Scientist: The target is an ASCH domain-containing protein from Pseudomonadota, and the binder is a 65-residue minibinder.
Target sequence: MMGSIDDFWLRCRARLAPDDPGDRYRVRRIGNAQKLSESLLGLIISGEKTGLFSNPDEILPRPTAAEYFVFTDFGGRPRCAVRLLEARLIRFADVGPGETACESPAARDVTAWREIHGGYWRRMREAEGGSFSEDMLLLFQRFEVIYAEPPPAG
Starting binder, our first reference: MFTKKEIGRIKRMGKFFADELADDPGEADYVKLFKFIAKKADKMSDEELKKYAALFKDFTKGQRH

In silico complex, binder last:
């Protein structure tokens, strides 16, 4: 599996020559179920989703602007490579249209975004034994796709 | 190694993820596993509980949105 991702990155570098991004990249899984992964990656690859919100400590060290990531599906298969354009902490309460414009069409409206994402995080925090707060920090990440491949057959 | 409170958290996380994945037919095996964990975590060994705590931590990384 790791060799497969390295091979994916080599294909990305070859395609982007002379604008070779180099040999440094990080890996991030998109979605926590296979069908969800396919849907989210489809939106990312099509350009309909150009950002995401995550727990600030989901991946350490925290993603930062100018880093390269290979996004994988739920099974760990590489699907696209991105360059981070922006990565910053933001309170849930402070998320606005400037950030939600990067989300999928269903979540671009701030009210819809708050219901979808707030509902999910509230349920998760309660299951963990905590509570949801509007002051909760998120890591907002905006990115551009620099290379993509179709999913493998099957 | 696992307190009663920590086992309770593992059971709640099992229920939460089982509910979140319930409508995804491609993940039926995880739903079955998570329901099992939610029901039986208090009877599991420390080794099993450690494995499932790590699994749920991994599942929080793959966001639903």
């Amino acid at each position: 599996m790791m060799g497969s991702i390295d091979d994916f990155w080599l294909r990305c570098r070859a395609r982007l020559a002379p604008d070779d991004p180099g040999d440094r990249y990080r890996v991030r899984r998109i979605g926590n179920a296979q069908k969800l992964s396919e849907s989210l990656l489809g939106l990312i690859i099509s350009g309909e989703k150009t950002g995401l919100f995550s727990n600030p400590d989901e991946i350490l060290p925290r993603p930062t602007a100018a880093e390269y990531f290979v996004f994988t599906d739920f099974g760990g298969r590489p699907r696209c490579a991105v360059r981070l354009l922006e990565a910053r902490l933001i309170r849930f309460a402070d998320v606005g249209p400037g950030e939600t414009a990067c989300e999928s069409p269903a979540a671009r409206d701030v009210t819809a975004w708050r219901e979808i994402h707030g509902g999910y995080w509230r349920r998760m925090r309660e299951a963990e034994g905590g509570s949801f707060s509007e002051d909760m920090l998120l890591l907002f990440q905006r990115f551009e796709v620099i290379y993509a491949e179709p999913p493998p057959a099957g | 190694m696992f307190t009663k409170k920590e086992i309770g958290r593992i059971k709640r996380m099992g229920k939460f993820f089982a509910d979140e994945l319930a409508d995804d037919p491609g993940e039926a095996d995880y739903v079955k596993l998570f329901k099992f964990i939610a029901k039986k975590a208090d009877k599991m060994s420390d080794e099993e509980l450690k494995k499932y705590a790590a699994l749920f931590k991994d599942f929080t990384k793959g966001q639903r949105h």
No one has measured any affinity here; the structures and the binding outcomes are all computed.

Scientist: The first candidate is R64S, in the binder's C-terminal tail, one residue from the end. The starting design has no dependable predicted pose, so I can't say what Arg64 touches. Does this mutation compromise binding?

Colleague: Yes, predicted binding is worse than the reference's, so Arg64 stays. Ser64 has no reliable placement either. The swap gives up a long, positively charged side chain for a small polar one, but with no trustworthy contacts before or after, the structures don't explain the loss.

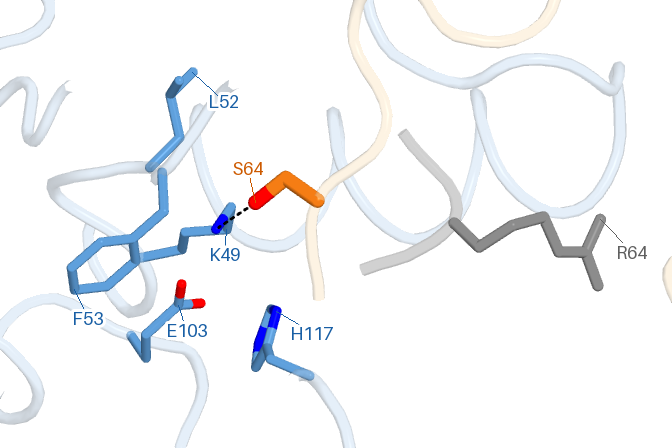
Close-up of R64S, with the old binder laid onto the new pose: old side chain gray, new one orange, and the target's Lys49, Leu52, Phe53, Glu103 and His117 blue. Dashes in these pictures mark polar contacts in a single prediction; the text goes by what most predictions agree on, which may be fewer bonds.

Scientist: Next, a candidate with two mutations in helix 1, M13I and E20R. Again the reference offers no firm contacts for Met13 or Glu20. True or false: this variant is predicted to bind less tightly than the reference?

Colleague: True, it is predicted to bind less tightly, and the reference is unchanged. Neither new residue can be placed with confidence. M13I keeps the side chain greasy but branches it, while E20R reverses a charge. The two arrive together, so the loss can't be assigned to either.

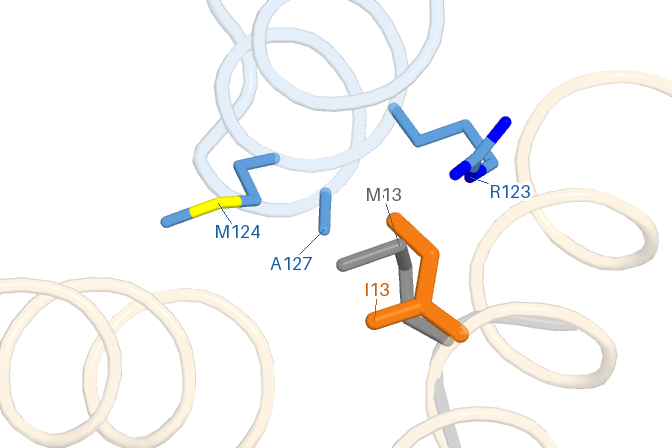
Close-up of M13I, with the old binder laid onto the new pose and the target's Arg123, Met124 and Ala127 drawn.

Scientist: Now T60Y, at the end of helix 3. Thr60 has no settled contacts in the reference. In which direction does the mutation push predicted binding?

Colleague: Downward, so Thr60 stays. Tyrosine is much larger than threonine and adds an aromatic ring, but Tyr60 gets no dependable position on the target. Size could be the trouble; nothing in the contacts confirms it.

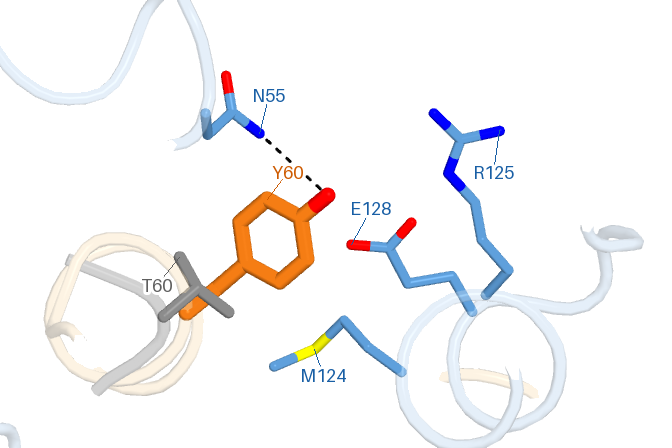
Close-up of T60Y, with the target's Asn55, Met124, Arg125 and Glu128 drawn.

Scientist: E27R is in the loop between helices 1 and 2. Glu27's partners are unknown, for the same lack of a reliable pose. Which is predicted to bind more strongly, this candidate or the reference?

Colleague: The reference, so Glu27 is kept. The mutation replaces a negative side chain with a longer, positive one. Arg27 has no trustworthy contacts, so whether the charge or the length matters remains open.

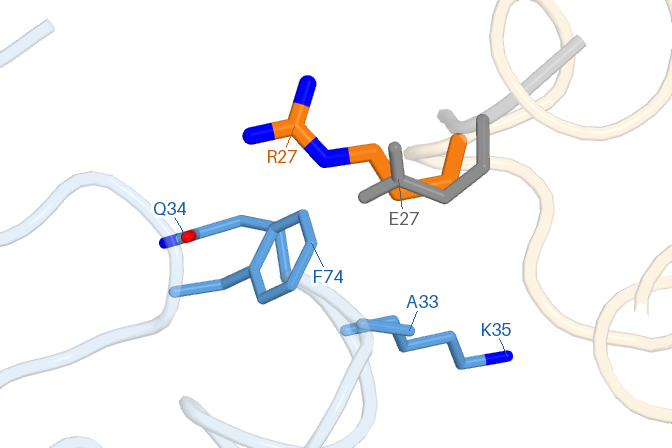
Close-up of E27R, with the target's Ala33, Gln34, Lys35 and Phe74 drawn.

Scientist: Back to the tail with R64E, which reverses the charge at position 64. Arg64 still has no contacts we can rely on. Is predicted binding compromised?

Colleague: Yes, it falls below the reference, and Arg64 remains. Glu64 isn't placed reliably. Serine and glutamate both lose out here, and what they share is the absence of arginine's positive charge. That is suggestive, not proof.

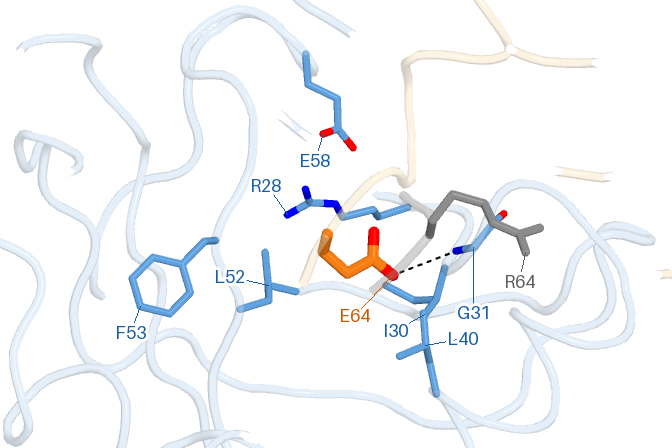
Close-up of R64E, with the old binder laid onto the new pose and the target's Arg28, Ile30, Gly31, Leu40, Leu52, Phe53 and Glu58 drawn.

Scientist: M13R returns to helix 1, this time with a single mutation. Met13's contacts are as uncertain as before. True or false: the variant is predicted to bind less tightly than the reference?

Colleague: True; predicted binding drops and Met13 stays. Arginine puts a positive charge where there was a flexible, greasy side chain. That may suit the site poorly, but Arg13 has no dependable pose from which to judge.

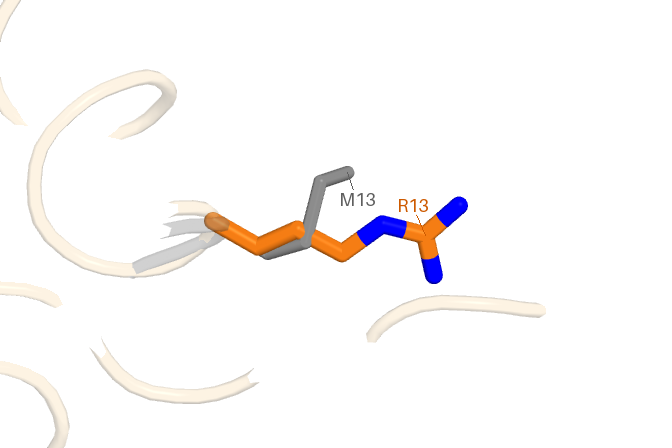
Close-up of M13R, with the old binder laid onto the new pose; no target residue is close enough to be drawn.

Scientist: H65F changes the binder's very last residue. His65 has no settled contacts in the reference. Which way does predicted binding move?

Colleague: Upward, so H65F is carried forward and the design containing it becomes the reference. A confident pose now appears. Phe65 lies against the target's Ile116, His117 and Tyr120, and its backbone hydrogen-bonds to the target's Lys49. A likely reason is that a greasy aromatic ring suits this largely nonpolar and aromatic patch better than histidine does.

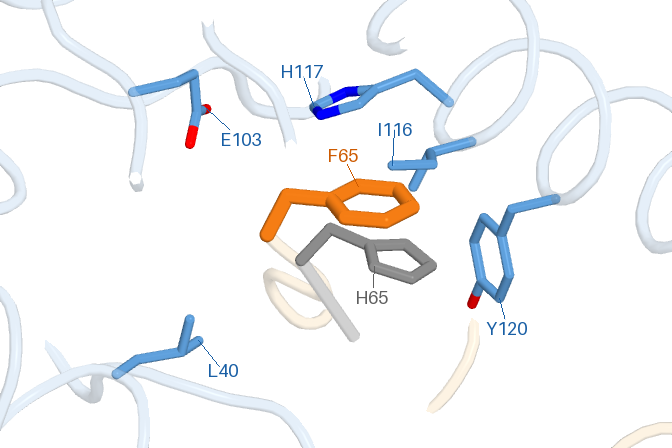
Close-up of H65F, with the target's Leu40, Glu103, Ile116, His117 and Tyr120 drawn.

Scientist: Now we can say what the old residues do. The next candidate combines F16Y in helix 1 with Q63E in the tail. Phe16 nestles among the target's Tyr120, Arg123, Met124 and Ala127. Gln63's side chain hydrogen-bonds to the backbone of the target's Gly31, and its own backbone pairs with that of Asn32. How does the variant rank against the reference?

Colleague: The reference is predicted to bind more strongly, so both old residues stay. The confident pose disappears, taking both sets of contacts with it. F16Y adds a polar hydroxyl to a ring in a mostly greasy pocket, and Q63E adds a negative charge. Either could hurt, and this pair can't tell us which does.

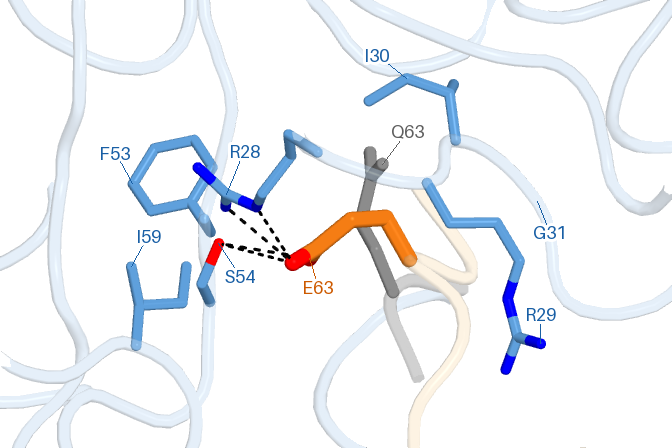
Close-up of Q63E, with the target's Arg28, Arg29, Ile30, Gly31, Phe53, Ser54 and Ile59 drawn.

Scientist: M13H is next. In the reference, Met13 rests on the target's Ala127 and Glu128, toward the end of a target helix. Does histidine compromise predicted binding?

Colleague: No, it roughly matches the reference, which stays as it is. His13 keeps the contact with Ala127 but loses Glu128, and the binder's Arg9 also comes away from Glu128. In partial exchange, the binder's Phe17 reaches the target's Met124. The position seems to tolerate a medium-sized ring, perhaps because the contact with Ala127 survives.

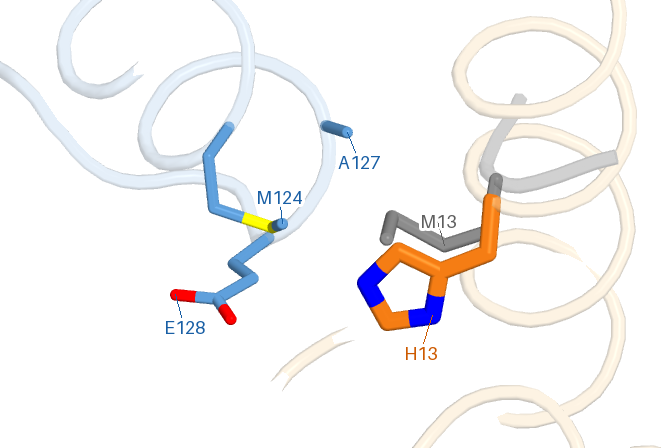
Close-up of M13H, with the target's Met124, Ala127 and Glu128 drawn.

Scientist: R64Q tests the tail again. Arg64 now has visible partners, lying against the target's Leu36 and Tyr120. True or false: glutamine makes the predicted binding weaker?

Colleague: True, it is weaker than the reference, and Arg64 stays. The variant has no reliable pose, so those contacts can't be counted on. Glutamine is polar but shorter than arginine and uncharged, so it probably covers Leu36 and Tyr120 less well.

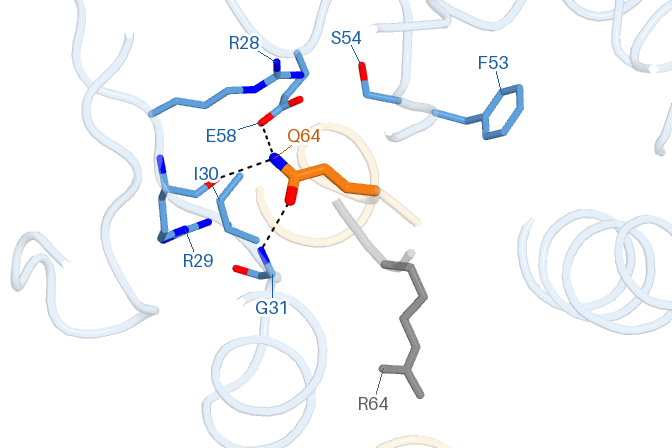
Close-up of R64Q, with the target's Arg28, Arg29, Ile30, Gly31, Phe53, Ser54 and Glu58 drawn.

Scientist: R9W sits near the start of helix 1. Arg9 lies along the target's Glu128 and forms a salt bridge with it. In which direction does the mutation push predicted binding?

Colleague: Nowhere clear; it stays about level with the reference, which is kept. Trp9 only grazes Glu128, and the salt bridge is gone. Elsewhere, the binder's Phe59 gains a contact with the target's Asn32, while Glu27 loses Gln34. The inference is that this salt bridge contributes little to predicted binding, or that its loss is offset.

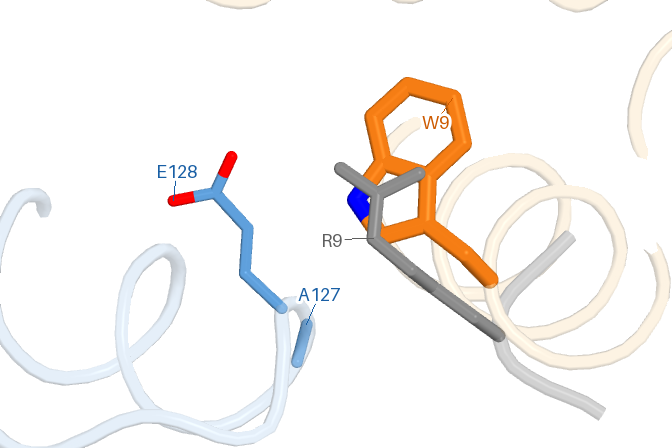
Close-up of R9W, with the target's Ala127 and Glu128 drawn.

Scientist: Another double candidate: E20I in helix 1 and F65N at the tail's end. Glu20 touches the target's Tyr120 and forms a salt bridge with Arg123. Phe65 has the contacts you described, with Ile116, His117 and Tyr120, plus the backbone bond to Lys49. Which is predicted to bind more strongly, variant or reference?

Colleague: The reference, so Glu20 and Phe65 stay. The variant has no dependable pose. Isoleucine can't form a salt bridge with Arg123, and asparagine offers no greasy ring to the tail's patch. Both changes look unfavorable on chemistry, but their shares of the loss can't be separated.

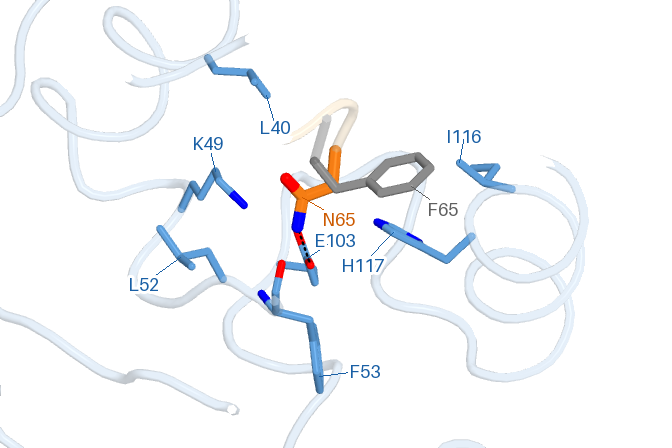
Close-up of F65N, with the target's Leu40, Lys49, Leu52, Phe53, Glu103, Ile116 and His117 drawn.

Scientist: E27M goes back to the loop after helix 1. Glu27 rests on the target's Ala33 and Gln34, and its side chain hydrogen-bonds to the backbone of Gln34 and Lys35. Does losing that charge compromise predicted binding?

Colleague: No, it's an improvement over the reference, and a large one. E27M is carried forward alongside H65F. Met27 keeps Ala33 and Gln34 and adds the target's Phe74. Nearby, the binder's Asp24 now touches Ala33 and hydrogen-bonds through its side chain to the backbone of Gln34, while Arg9's side chain does likewise with Glu128. The backbone pairing between Gln63 and Asn32 is lost. The likely gain is a flexible, greasy side chain beside Phe74's aromatic ring.

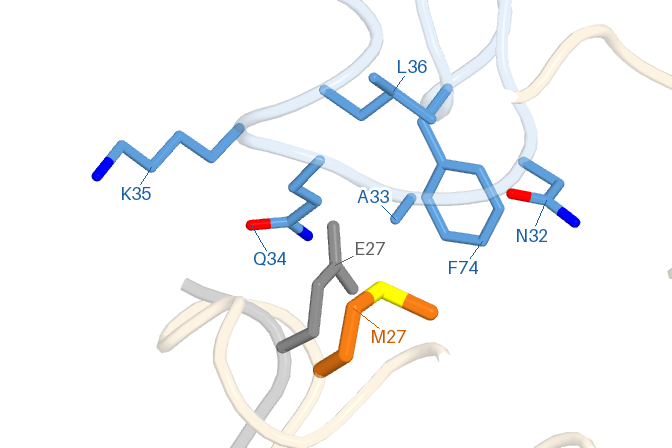
Close-up of E27M, with the target's Asn32, Ala33, Gln34, Lys35, Leu36 and Phe74 drawn.

Scientist: L21F is at the end of helix 1, near that loop. Leu21 makes only glancing contact with the target's Asn32 and Ala33. True or false: the larger ring leaves the variant predicted to bind less tightly than the reference?

Colleague: True, it binds less tightly by prediction, and Leu21 stays. Phe21 does cover Asn32 and Ala33 more fully, and the backbone pairing between Gln63 and Asn32 returns. But Asp24 loses its contact with Ala33 and its hydrogen bond to the backbone of Leu36, and Arg9 loses its bond to the backbone of Glu128. Perhaps the bulkier ring crowds Asp24, so a better local contact costs more than it brings.

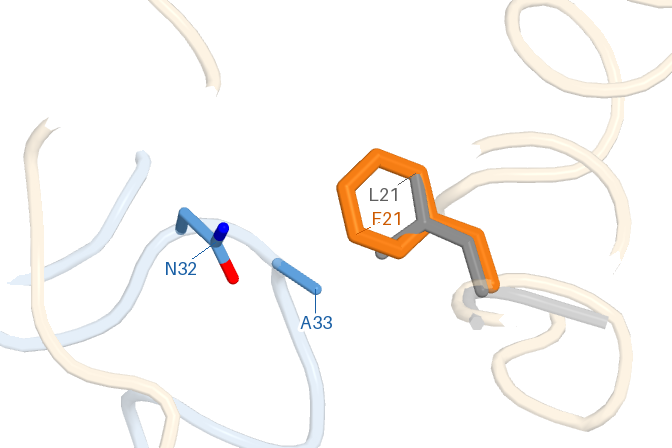
Close-up of L21F, with the target's Asn32 and Ala33 drawn.

Scientist: M27Y puts a ring at position 27, where Met27 touches the target's Ala33, Gln34 and Phe74. Which way does predicted binding go?

Colleague: Downward, and far below the reference, so Met27 stays. The confident pose is lost altogether. Tyrosine could in principle face Phe74, but it is bulkier, stiffer and more polar than methionine. Poor fit is a reasonable guess, though no reliable contacts show it.

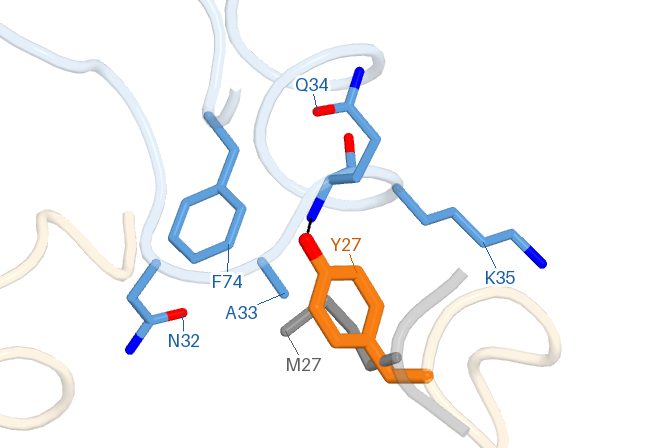
Close-up of M27Y, with the target's Asn32, Ala33, Gln34, Lys35 and Phe74 drawn.

Scientist: D24Q is in the same loop. Asp24 lies against the target's Ala33, Gln34 and Lys35, and its side chain hydrogen-bonds to the backbone of Gln34, Lys35 and Leu36. How does glutamine rank against it?

Colleague: The reference is predicted to bind more strongly, so Asp24 stays. Gln24 keeps only the contact with Ala33. The binder's Pro25 picks up Lys35, but Met27 lets go of Gln34, and the backbone hydrogen bonds from Lys61 to Arg29 and from Gly62 to Glu58 vanish. Glutamine is longer and has no negative charge, so it probably replaces aspartate poorly beside Lys35 and that stretch of backbone.

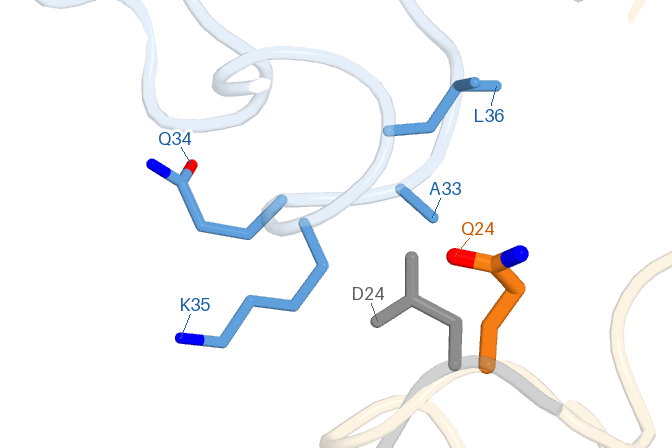
Close-up of D24Q, with the target's Ala33, Gln34, Lys35 and Leu36 drawn.

Scientist: The next candidate pairs K51E in helix 3 with R64H in the tail. Lys51 has no lasting contact with the target. Arg64 hydrogen-bonds to the target's Asn32 and lies against Asn32, Leu36 and Tyr120. Is predicted binding compromised?

Colleague: No, it improves on the reference, and both mutations are carried forward with H65F and E27M. His64 hydrogen-bonds to the target's His117 and sits against His117, Tyr120 and Trp121. The tail shifts around it: Gln63 regains its backbone pairing with Asn32 and touches Leu40, while Phe65 swaps His117, Tyr120 and its backbone bond to Lys49 for Ala106. Histidine's ring probably suits this aromatic cluster. Glu51 still makes no lasting contact, but the pair was not separated, so its share is unknown.

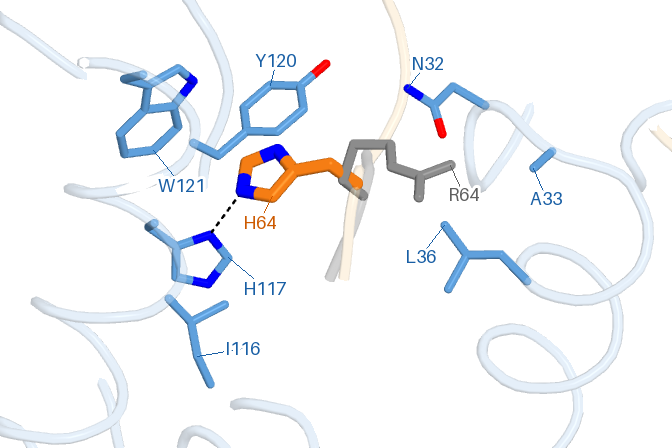
Close-up of R64H, with the target's Asn32, Ala33, Leu36, Ile116, His117, Tyr120 and Trp121 drawn.

Scientist: Now F59Q near the end of helix 3, together with K61H just after it. Phe59 sits against the target's Phe74 and bonds through its backbone to Asn32. Lys61 touches Glu58 and bonds through its backbone to Arg29. True or false: the variant is predicted to bind less tightly than the reference?

Colleague: True, and by a wide margin, so Phe59 and Lys61 stay. No dependable pose remains. Replacing Phe59 removes a greasy ring next to Phe74, which looks costly, but K61H came with it and may share the blame.

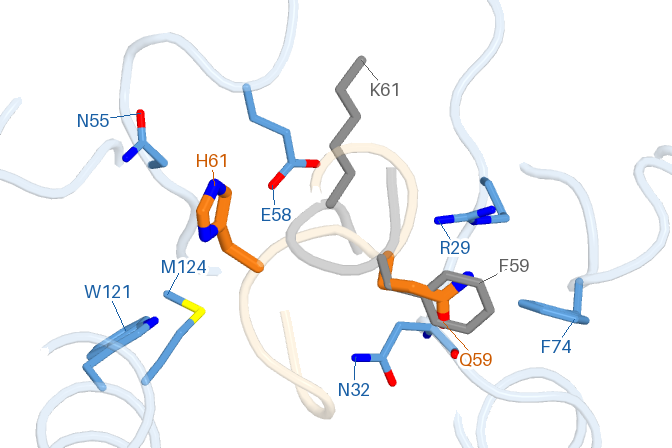
Close-up of K61H and F59Q, with the variant laid onto the earlier design's pose and the target's Arg29, Asn32, Asn55, Glu58, Phe74, Trp121 and Met124 drawn.

Scientist: D24N is a subtler change at position 24. Asp24 touches the target's Ala33 and Lys35, with side-chain hydrogen bonds to the backbone of Gln34, Lys35 and Leu36. In which direction does asparagine push predicted binding?

Colleague: Downward, and far below the reference, so Asp24 stays. Asn24 retains only Ala33. Phe65 regains His117 and Tyr120, but Met27 loses Gln34, and Gln63 loses its bonds to Gly31 and Asn32. Asparagine is almost the same size as aspartate, so the missing negative charge is the likeliest cause.

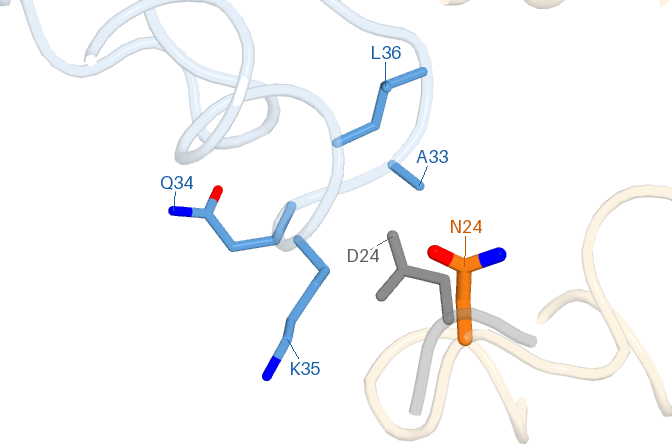
Close-up of D24N, with the target's Ala33, Gln34, Lys35 and Leu36 drawn.

Scientist: Where does that leave the best design?

Colleague: It is the reference we now hold, the starting binder plus E27M, K51E, R64H and H65F. It is predicted to bind far better than the start, with a confident pose.
Final binder: MFTKKEIGRIKRMGKFFADELADDPGMADYVKLFKFIAKKADKMSDEELKEYAALFKDFTKGQHF

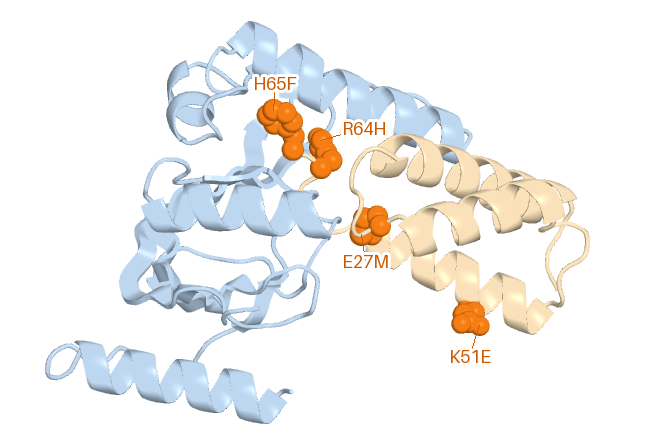
The whole final complex, with the target pale blue, the binder pale orange, and the side chains that differ from the start shown as orange spheres.

Scientist: So what does this target want from a binder?

Colleague: The predictions favor three connected regions. On helix 1, Phe16 fills a mostly greasy site formed by the target's Tyr120, Arg123, Met124 and Ala127, and Glu20 pairs its negative charge with Arg123. Keeping both is sensible, though each was tested only alongside another mutation. Position 13 is more forgiving: methionine and histidine come out level, while arginine loses. Arg9's salt bridge appears dispensable.

In the loop after helix 1, position 24 calls for aspartate. Both uncharged replacements lose its hydrogen bonds to the target's backbone, and predicted binding with them. Position 27 favors flexible, greasy methionine beside Phe74; glutamate, arginine and tyrosine all do worse. Position 21 is better left as leucine than enlarged to phenylalanine.

At the end of helix 3 and in the tail, Phe59 offers a greasy ring to Phe74, while the backbone from Asp58 to Gln63 bonds along the target's Arg29, Asn32 and Glu58. Changing Phe59 and Lys61 together is very costly, with the shares unresolved. An aromatic residue is favored at 65, where phenylalanine beats histidine. At 64, histidine sits well against His117, Tyr120 and Trp121, though its gain came together with K51E; serine, glutamate and glutamine all fall short of arginine there.

What to avoid, then, is removing the negative charge at 24, putting bulk or charge at 27, or trading the tail's rings for small polar groups. All of that is what the predictions favor, and whether any of these designs binds is still unknown.